The target was a DUF4258 domain-containing protein from Planctomycetota.

Target sequence: MNLHDALIDWDEPDDENSNTGHIAEHGLTPDEVESALFDGDTTFDVSDSSGRPIAFGKTVTGRFIAIVFEVLNIADPLIVRPITAYEVSEPRK

Starting antibody Fv, with heavy (HC) and light (LC) chains each numbered sequentially: VH: QVQLQESGAEVMKPGASVKISCKATGYTFRRYYMEWVKQRPGHGLEWIGEINPKSGNTYYNEKFKGKATFTADTSSNTAYMQLSSLTSEDSAVYYCARMSFTNAYWGQGTTLTVSS VL: DIELTQSPATLSVTPGDSVSLSCRASQSISLFLHWYQQKSHESPRLLIKYATSLQSGIPSRFSGSGSGTDFTLSINSVETEDFGMYFCQQFLSRPYTFGGGTKLEIK

This is the structural model for those sequences.
């Protein structure tokens, strides 16, 4: 199960409290986050702190990341908004 | 228009193997996992596992490891499930399906009967 | 594995009645739940996606609600074409699992 059909909702890079800014604080780009969201091996869980969905996936650049996101629209089109993302240790092989 | 066409019904003897096909049309085959689901009367729906047609990566429900083997042929847009060492417990309807956040498309089902 | 428990197992109603079908997850699955209808000798048909969103082409008498662990499929004014089996399915984590189903039958 993956999100490759989704449109990803990104703020302008210079917007205050932008999600592009939040992921940039962790050294990640929108392209990296999208590649992990669109990866077929990406898994999902629920954030303990926020109740939001979390995706765990590998970027095309070889990084394993966690992505906290929300679903803004489920159909026509599917729209997903990344809230934040950060690199994490890949679980056992 | 998404369509999944499965191979026809099979009658098999215990101990044999069978290969069920699922031909996909109406979408980009390699972009979506193909799911396999078993349905027996009284046992509901059981997820067997899935294959990524692009990479060939497979994920099996632990209950079906060693029983089911998935392959996919991107040149023919066809997914396959092989069931080995058949027993009467393998008698069921088997579905291929394409599932996502926004949709689920199901094959028509393949009835497998395993009898002596 | 995430278990989905559907109740009741059978629901006998007269056309025109309104009904609710329950699906309960053994752990939180957020909104990662689909509802399916399956009529006799047919493949499952998606009714409600992502717990609450009505699938295109499905009559508006169907609705889904809930999140986390408790989910409900509601049918306002059941029609004769609605009789059959109803399944919930979680798609949060592998192995994906289905509820045992609720049979909606004519009284």
């Amino acid at each position: 199960m993956n999100l490759h059909d989704a449109l990803i909702d990104w703020d302008e890079p210079d917007d205050e409290n932008s999600n592009t800014g939040h992921i940039a604080e962790h050294g990640l780009t929108p392209d990296e986050v999208e590649s992990a969201l669109f990866d077929g091996d990406t898994t999902f869980d629920v954030s303990d702190s926020s109740g939001r969905p979390i995706a765990f996936g590998k970027t095309v650049t070889g990084r394993f990341i966690a992505i906290v996101f929300e679903v803004l629209n489920i159909a026509d089109p599917l729209i997903v908004r990344p809230i934040t993302a950060y690199e994490v240790s890949e679980p056992r092989k | 228009q998404v369509q999944l066409q499965e191979s026809g019904a099979e009658v098999m003897k215990p101990g044999a193997s069978v290969k069920i096909s699922c031909k996909a049309t109406g979408y980009t085959f390699r972009r979506y996992y193909m799911e396999w689901v078993k349905q027996r009367p009284g046992h509901g729906l059981e997820w067997i596992g899935e294959i990524n047609p692009k990479s060939g990566n497979t994920y099996y429900n632990e209950k079906f490891k060693g029983k089911a083997t998935f392959t996919a042929d991107t040149s023919s847009n066809t997914a396959y499930m092989q069931l080995s060492s058949l027993t009467s417990e393998d008698s069921a309807v088997y579905y291929c399906a394409r599932m996502s956040f926004t949709n689920a498309y199901w094959g028509q089902g393949t009835t497998l009967t395993v009898s002596s | 594995d995430i278990e989905l428990t559907q109740s009741p197992a059978t629901l006998s109603v007269t056309p025109g009645d309104s009904v609710s079908l329950s699906c309960r997850a053994s752990q939180s699955i957020s909104l990662f739940l689909h509802w399916y209808q399956q009529k006799s000798h047919e493949s499952p048909r998606l009714l409600i996606k992502y717990a609450t969103s009505l699938q295109s082409g499905i009559p508006s008498r169907f609705s889904g609600s809930g999140s986390g662990t408790d989910f409900t499929l509601s049918i306002n004014s059941v029609e004769t074409e609605d009789f059959g089996m109803y399944f919930c399915q979680q798609f949060l984590s592998r192995p994906y699992t289905f509820g045992g189903g609720t049979k909606l039958e004519i009284k």

All structures and binding effects described here were computed, not measured.

## Round 1

HC R to N at position 31, in CDR-H1, left predicted binding essentially unchanged. R31 had formed a salt bridge with target D5 and contacted H4. N31 lost the bridge but made backbone hydrogen bonds to target N2 and H4, suggesting the charge was dispensable. The starting design remained the current lead.

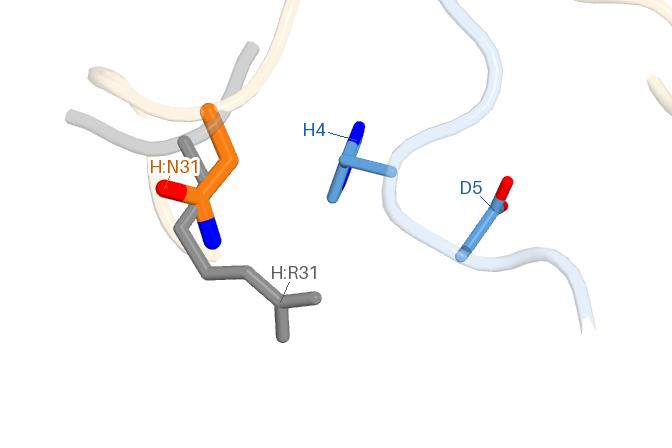
HC R to N at position 31 near target H4 and D5, with the old side chain gray, the new one orange and target residues blue. In every panel, a dashed line is a polar contact in that particular model; the description keeps to bonds found in a majority of the models.

## Round 2

HC F to S at position 101 and T to S at 102 were combined with LC S to E at 30 and F to Y at 91. Predicted affinity fell, and the variant was dropped. It could not be placed reliably. HC F101 had rested against target L3, F44 and I74, and HC T102 against L78, so the small, polar serines may have left this hydrophobic patch uncovered.

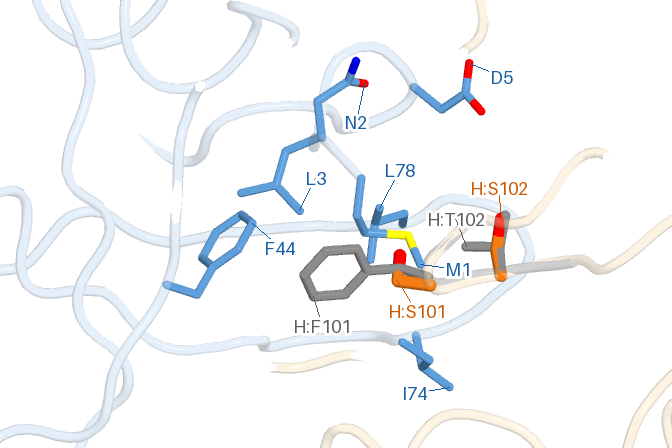
HC serines at 101 and 102 near target L3, F44, I74 and L78, overlaid on the earlier pose.

## Round 3

With LC F to W at position 91 and L to F at 92, both in CDR-L3, the modelled interaction got weaker. F91 had contacted target M1, and L92 target F44 and D45. Larger rings may have crowded these sites, though the new pose was uncertain. Neither mutation was kept.

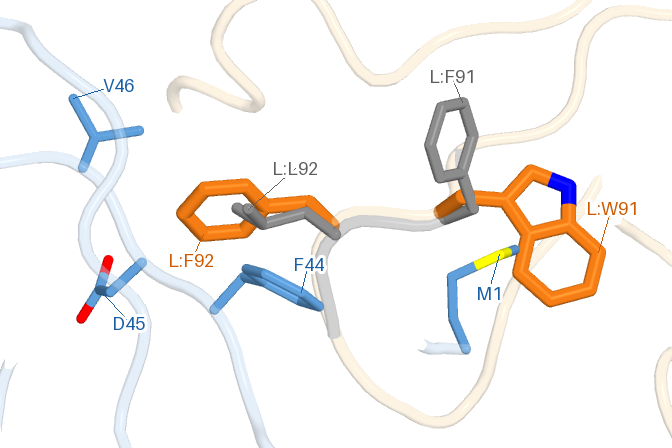
LC W91 and F92 near target M1, F44 and D45, overlaid on the earlier pose.

## Round 4

LC S to A at position 53, in CDR-L2, had a neutral predicted effect. Both residues lay against target I74, so the hydroxyl apparently added little beside that nonpolar side chain. The current lead stayed.

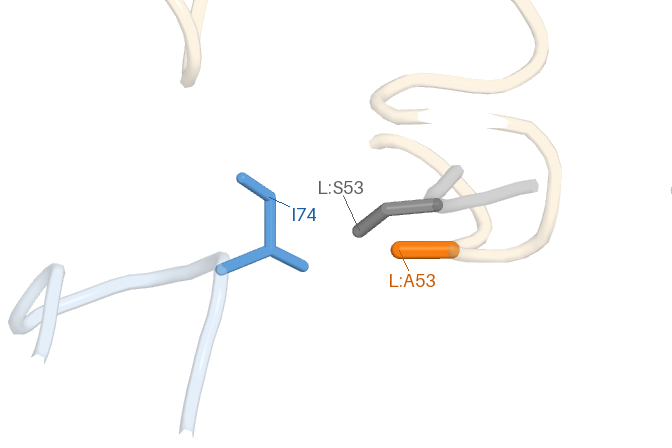
LC S to A at position 53 beside target I74.

## Round 5

HC Y to S at position 32, paired with LC L to V at 92, came out behind in the prediction and was discarded. HC Y32 had hydrogen-bonded to target D5, and LC L92 had reached F44 and D45. Shorter side chains might miss these partners, but no dependable pose emerged to show it.

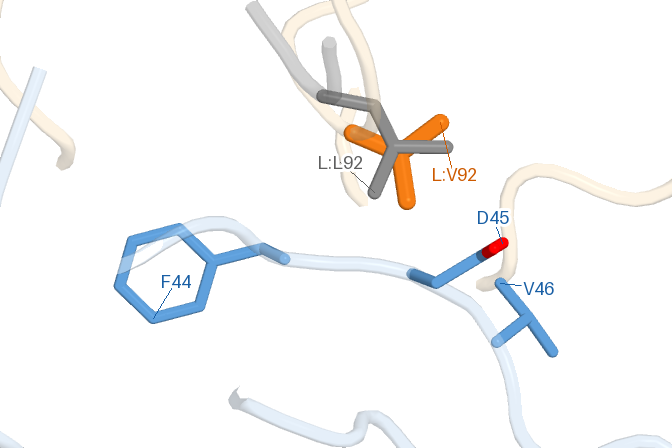
LC L to V at position 92 near target F44, D45 and V46.

## Round 6

HC N to G at position 52 accompanied LC S to F at 30, Y to F at 50 and R to Y at 94. Predicted binding was reduced, and none was retained. LC Y50 had leaned on target V71 and I74, while the other three only grazed the target. With the new pose unresolved, the contacts did not explain the loss.

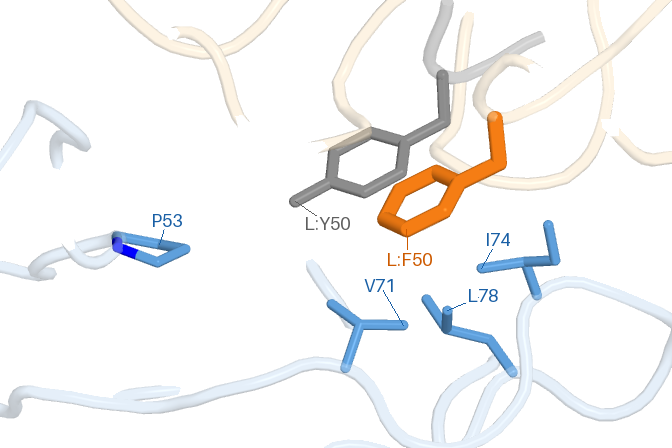
LC Y to F at position 50 near target V71 and I74.

## Round 7

The mutations were HC Y to L at position 32 and Y to H at 59, plus LC Y to V at 50 and R to H at 94. The predicted effect was negative, so the current lead stood. HC Y32 and Y59 had hydrogen-bonded to target D5 and D41, respectively. Leucine cannot make such a bond and histidine has less reach, which may have mattered, although the variant's placement was unreliable.

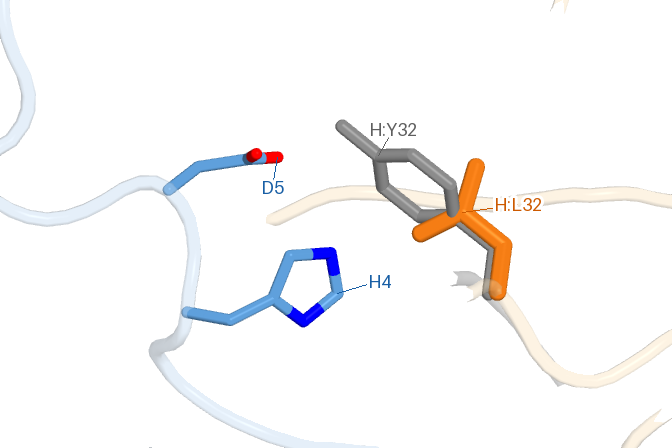
HC Y to L at position 32 near target H4 and D5, overlaid on the earlier pose.

## Round 8

Isoleucine replaced HC M99, HC F101 and LC L92, alongside LC F to P at position 32. This set fell behind in the prediction and was dropped. The original residues had covered target M1, L3, F44, P53 and I74. The replacements were still nonpolar, hinting that shape mattered too, but there was no trustworthy pose to inspect.

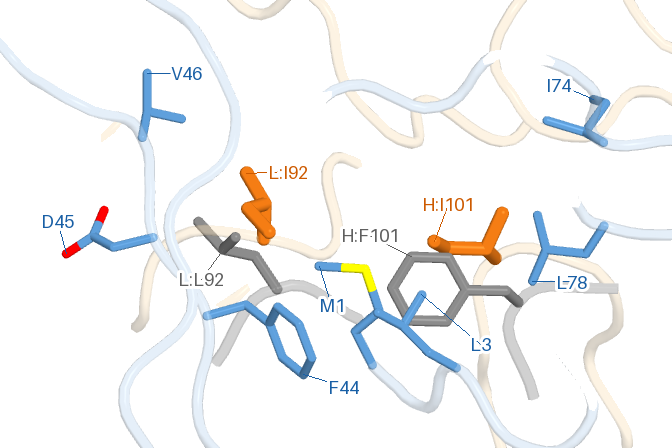
HC I101 and LC I92 near target L3, F44, D45 and I74.

## Round 9

LC S to M at position 30, in CDR-L1, lowered predicted affinity and was not kept. S30 had only brushed target V46 and G51. A long nonpolar side chain may suit that edge poorly, though the resulting pose was too uncertain to tell.

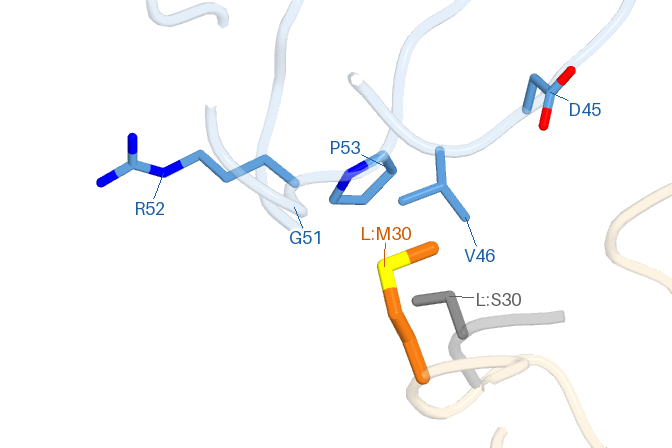
LC S to M at position 30 near target V46 and G51.

## Round 10

HC Y to N at position 59, S to M at 100 and T to A at 102 came with LC I to T at 29. The modelled interaction weakened, leaving the current lead in place. Shortening HC Y59 and T102 could have cost their respective contacts with target D41 and L78, but without a reliable pose the cause remained open.

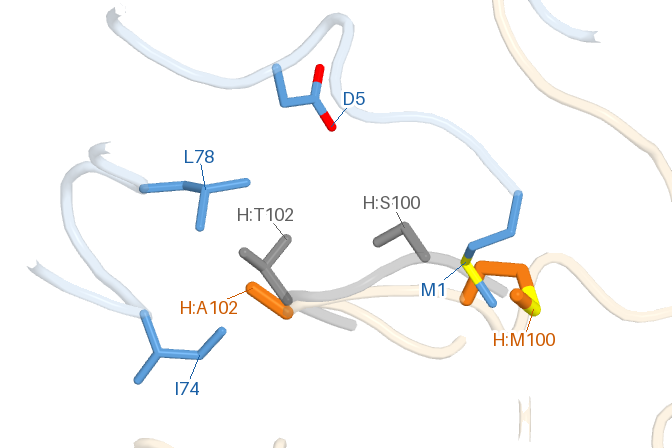
HC A102 and M100 near target M1, D5 and L78, overlaid on the earlier pose.

## Round 11

With HC T to I at position 102 and LC S to N at 30, predicted affinity rose, making this the current lead. HC T102 had contacted target L78, whereas I102 also reached I74 and A75, as suits a larger nonpolar residue on a hydrophobic patch. LC N30 turned a glancing contact into a hydrogen bond with the target G51 backbone. Either or both could have supplied the gain.

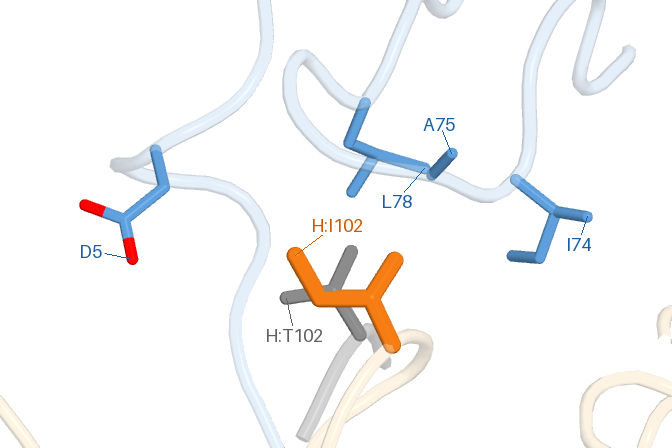
HC T to I at position 102 near target I74, A75 and L78.

## Round 12

HC E to F at position 35 and I to W at 102 were combined with LC Y to W at 50 and Y to V at 96. Predicted binding was greatly reduced, and all were discarded. HC I102 and LC Y50 had both touched target I74, so two tryptophans may have overfilled that region. The other positions lay near target M1. The uncertain pose could not separate these effects.

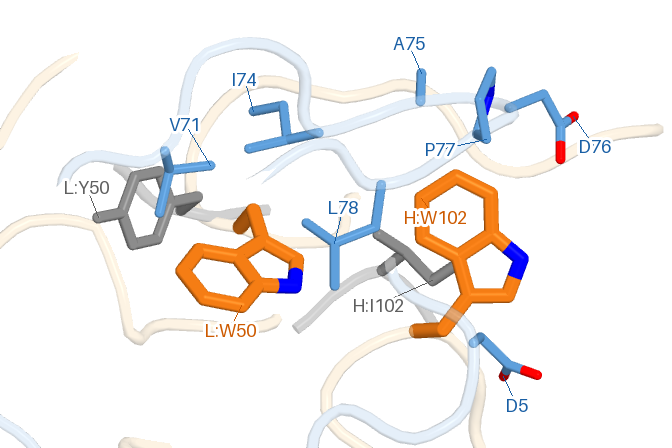
HC W102 and LC W50 near target V71, I74, A75 and L78.

## Round 13

LC L to W at position 92 had a large negative predicted effect and was not adopted. L92 had fitted against target F44, D45 and V46, while W92 gave no credible pose. Variants carrying F, V or I here had also lost, albeit with other mutations, suggesting a site matched to leucine's size and shape.

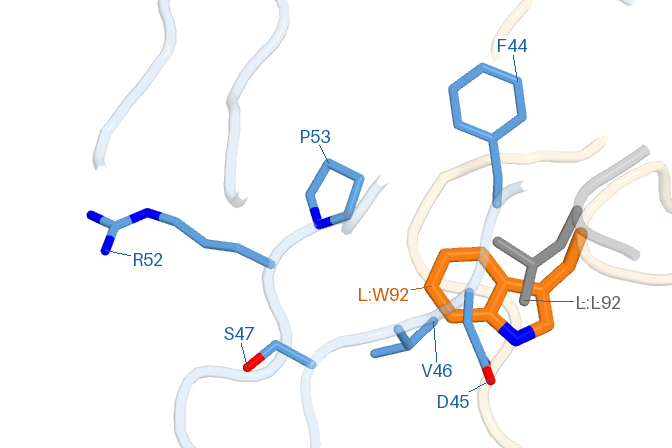
LC L to W at position 92 near target F44, D45 and V46, overlaid on the earlier pose.

## Round 14

HC Y to N at position 33, in CDR-H1, came out far ahead in the prediction and became the current lead. N33 kept the tyrosine's hydrogen bond to the target G40 backbone but lost the one to D41. HC N52 now settled against G40 and D41, and HC Y32 against D5. Removing the ring may have let this target loop sit closer, outweighing the loss of the HC R31 salt bridge and of HC F101's contacts with I74 and L78.

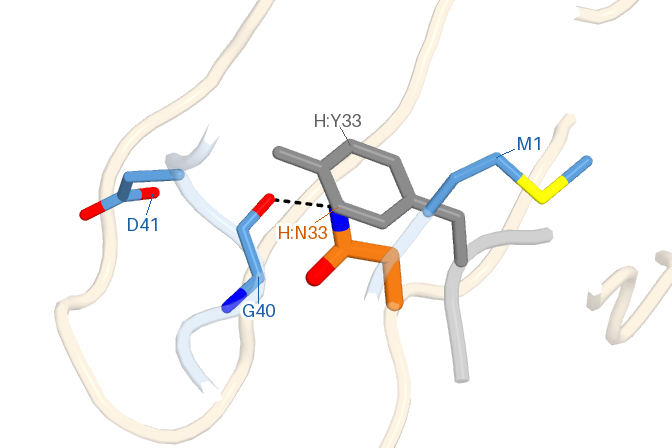
HC Y to N at position 33 near target G40 and D41.

## Round 15

Predicted affinity fell with HC N to I at position 52, in CDR-H2. N52 had hydrogen-bonded to target D39 and D41, whereas I52 merely touched G40. This acidic loop appeared to need a polar partner, and asparagine was retained.

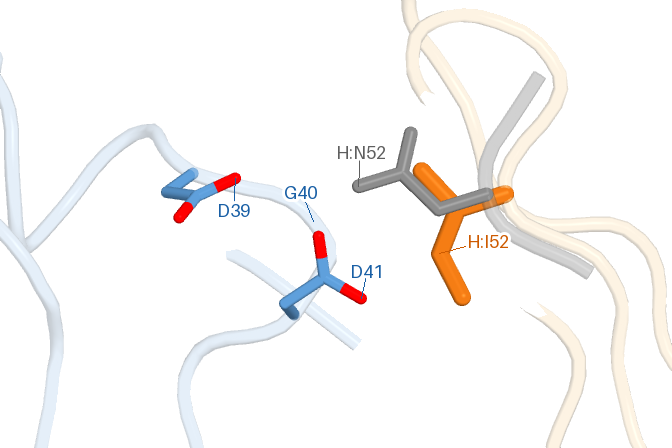
HC N to I at position 52 near target D39, G40 and D41.

## Round 16

HC Y to N at position 32, with LC F to Q at 91, weakened the modelled interaction and was set aside. HC N32 bonded to target H4 instead of D5, and LC Q91 still touched M1, though with a polar side chain. HC R98 gained a salt bridge to D5 and HC E50 a bond to the M1 backbone. These apparently did not offset the losses, which included LC F32's contact with F44.

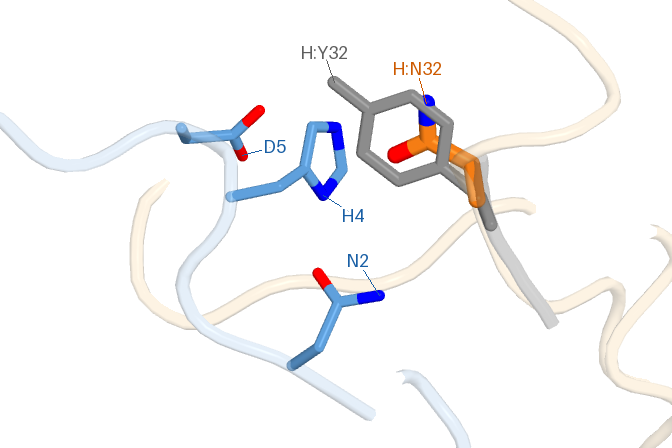
HC Y to N at position 32 near target N2, H4 and D5.

## Round 17

HC R to T at position 30, R to N at 31 and M to F at 99 joined LC S to A at 53. Predicted binding improved, giving a new current lead. HC position 30 made no steady contact before or after, HC N31 and LC A53 preserved existing contacts, and HC F99 touched target M1 less than methionine had. Nearby, HC Y32 gained contact with H4, and HC S100 a hydrogen bond to D5. The benefit may have been indirect and could not be assigned to one mutation, although N31 and A53 had each been neutral in the starting design.

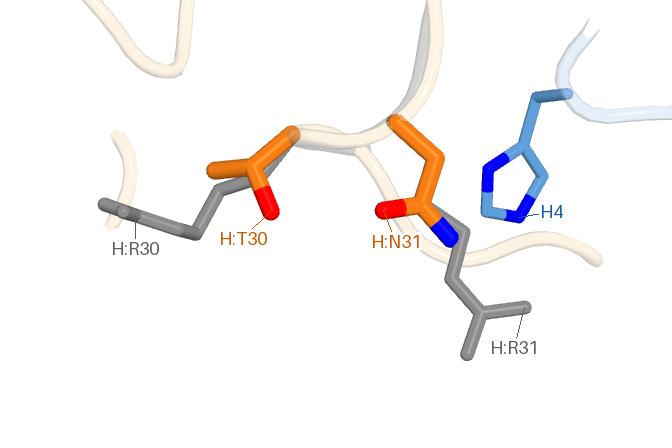
HC T30 and N31 near target H4.

## Round 18

HC N to S at position 103, in CDR-H3, made no appreciable difference to predicted affinity. N103 had no steady partner, and S103 only skimmed target D5, while HC F101 picked up contact with N2. The position seemed peripheral, and the current lead was kept.

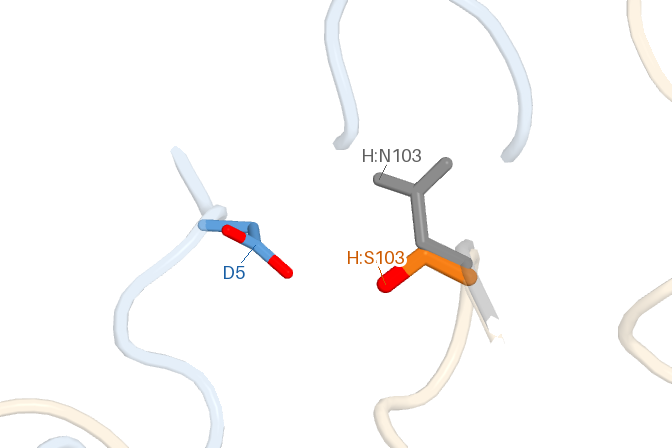
HC N to S at position 103 near target D5.

## Final design and target preferences

The best design came from round 17 and was far ahead of the start in predicted binding, with a confidently modelled interface. It carried HC T30, N31, N33, F99 and I102, and LC N30 and A53.

Final sequence: VH: QVQLQESGAEVMKPGASVKISCKATGYTFTNYNMEWVKQRPGHGLEWIGEINPKSGNTYYNEKFKGKATFTADTSSNTAYMQLSSLTSEDSAVYYCARFSFINAYWGQGTTLTVSS VL: DIELTQSPATLSVTPGDSVSLSCRASQSINLFLHWYQQKSHESPRLLIKYATALQSGIPSRFSGSGSGTDFTLSINSVETEDFGMYFCQQFLSRPYTFGGGTKLEIK

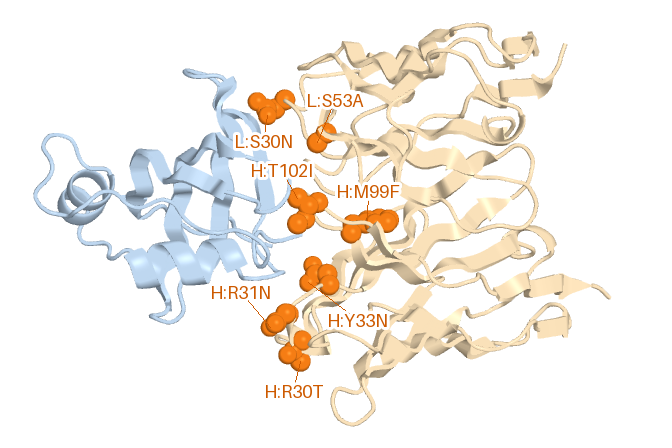
The final complex, with the target pale blue, the binder pale orange and side chains that differ from the start as orange spheres.

The predictions favored hydrogen-bonding side chains at the target's acidic sites. HC N52, S55, N57 and Y59 surrounded D41, with N52 also bonding to D39, and compact HC N33 met the G40 backbone. HC Y32 and S100 engaged D5, while HC N31 held N2 and H4 without needing a positive charge. At the edge, LC N30 bonded to the G51 backbone.

On the nonpolar surfaces, the predictions favored closely fitting hydrophobic or aromatic residues. HC F101 and LC F91 and Y96 covered target M1, and HC F101 and LC F32 and L92 covered F44. HC I102 and LC Y50 met I74, extending to L78 and V71, respectively.

The clearest things to avoid, each isolated by a single mutation, were tryptophan at LC 92, methionine at LC 30, isoleucine at HC 52 and tyrosine at HC 33. Replacing HC Y32 or F101 was also disfavored in the predictions, though only ever tested in combination.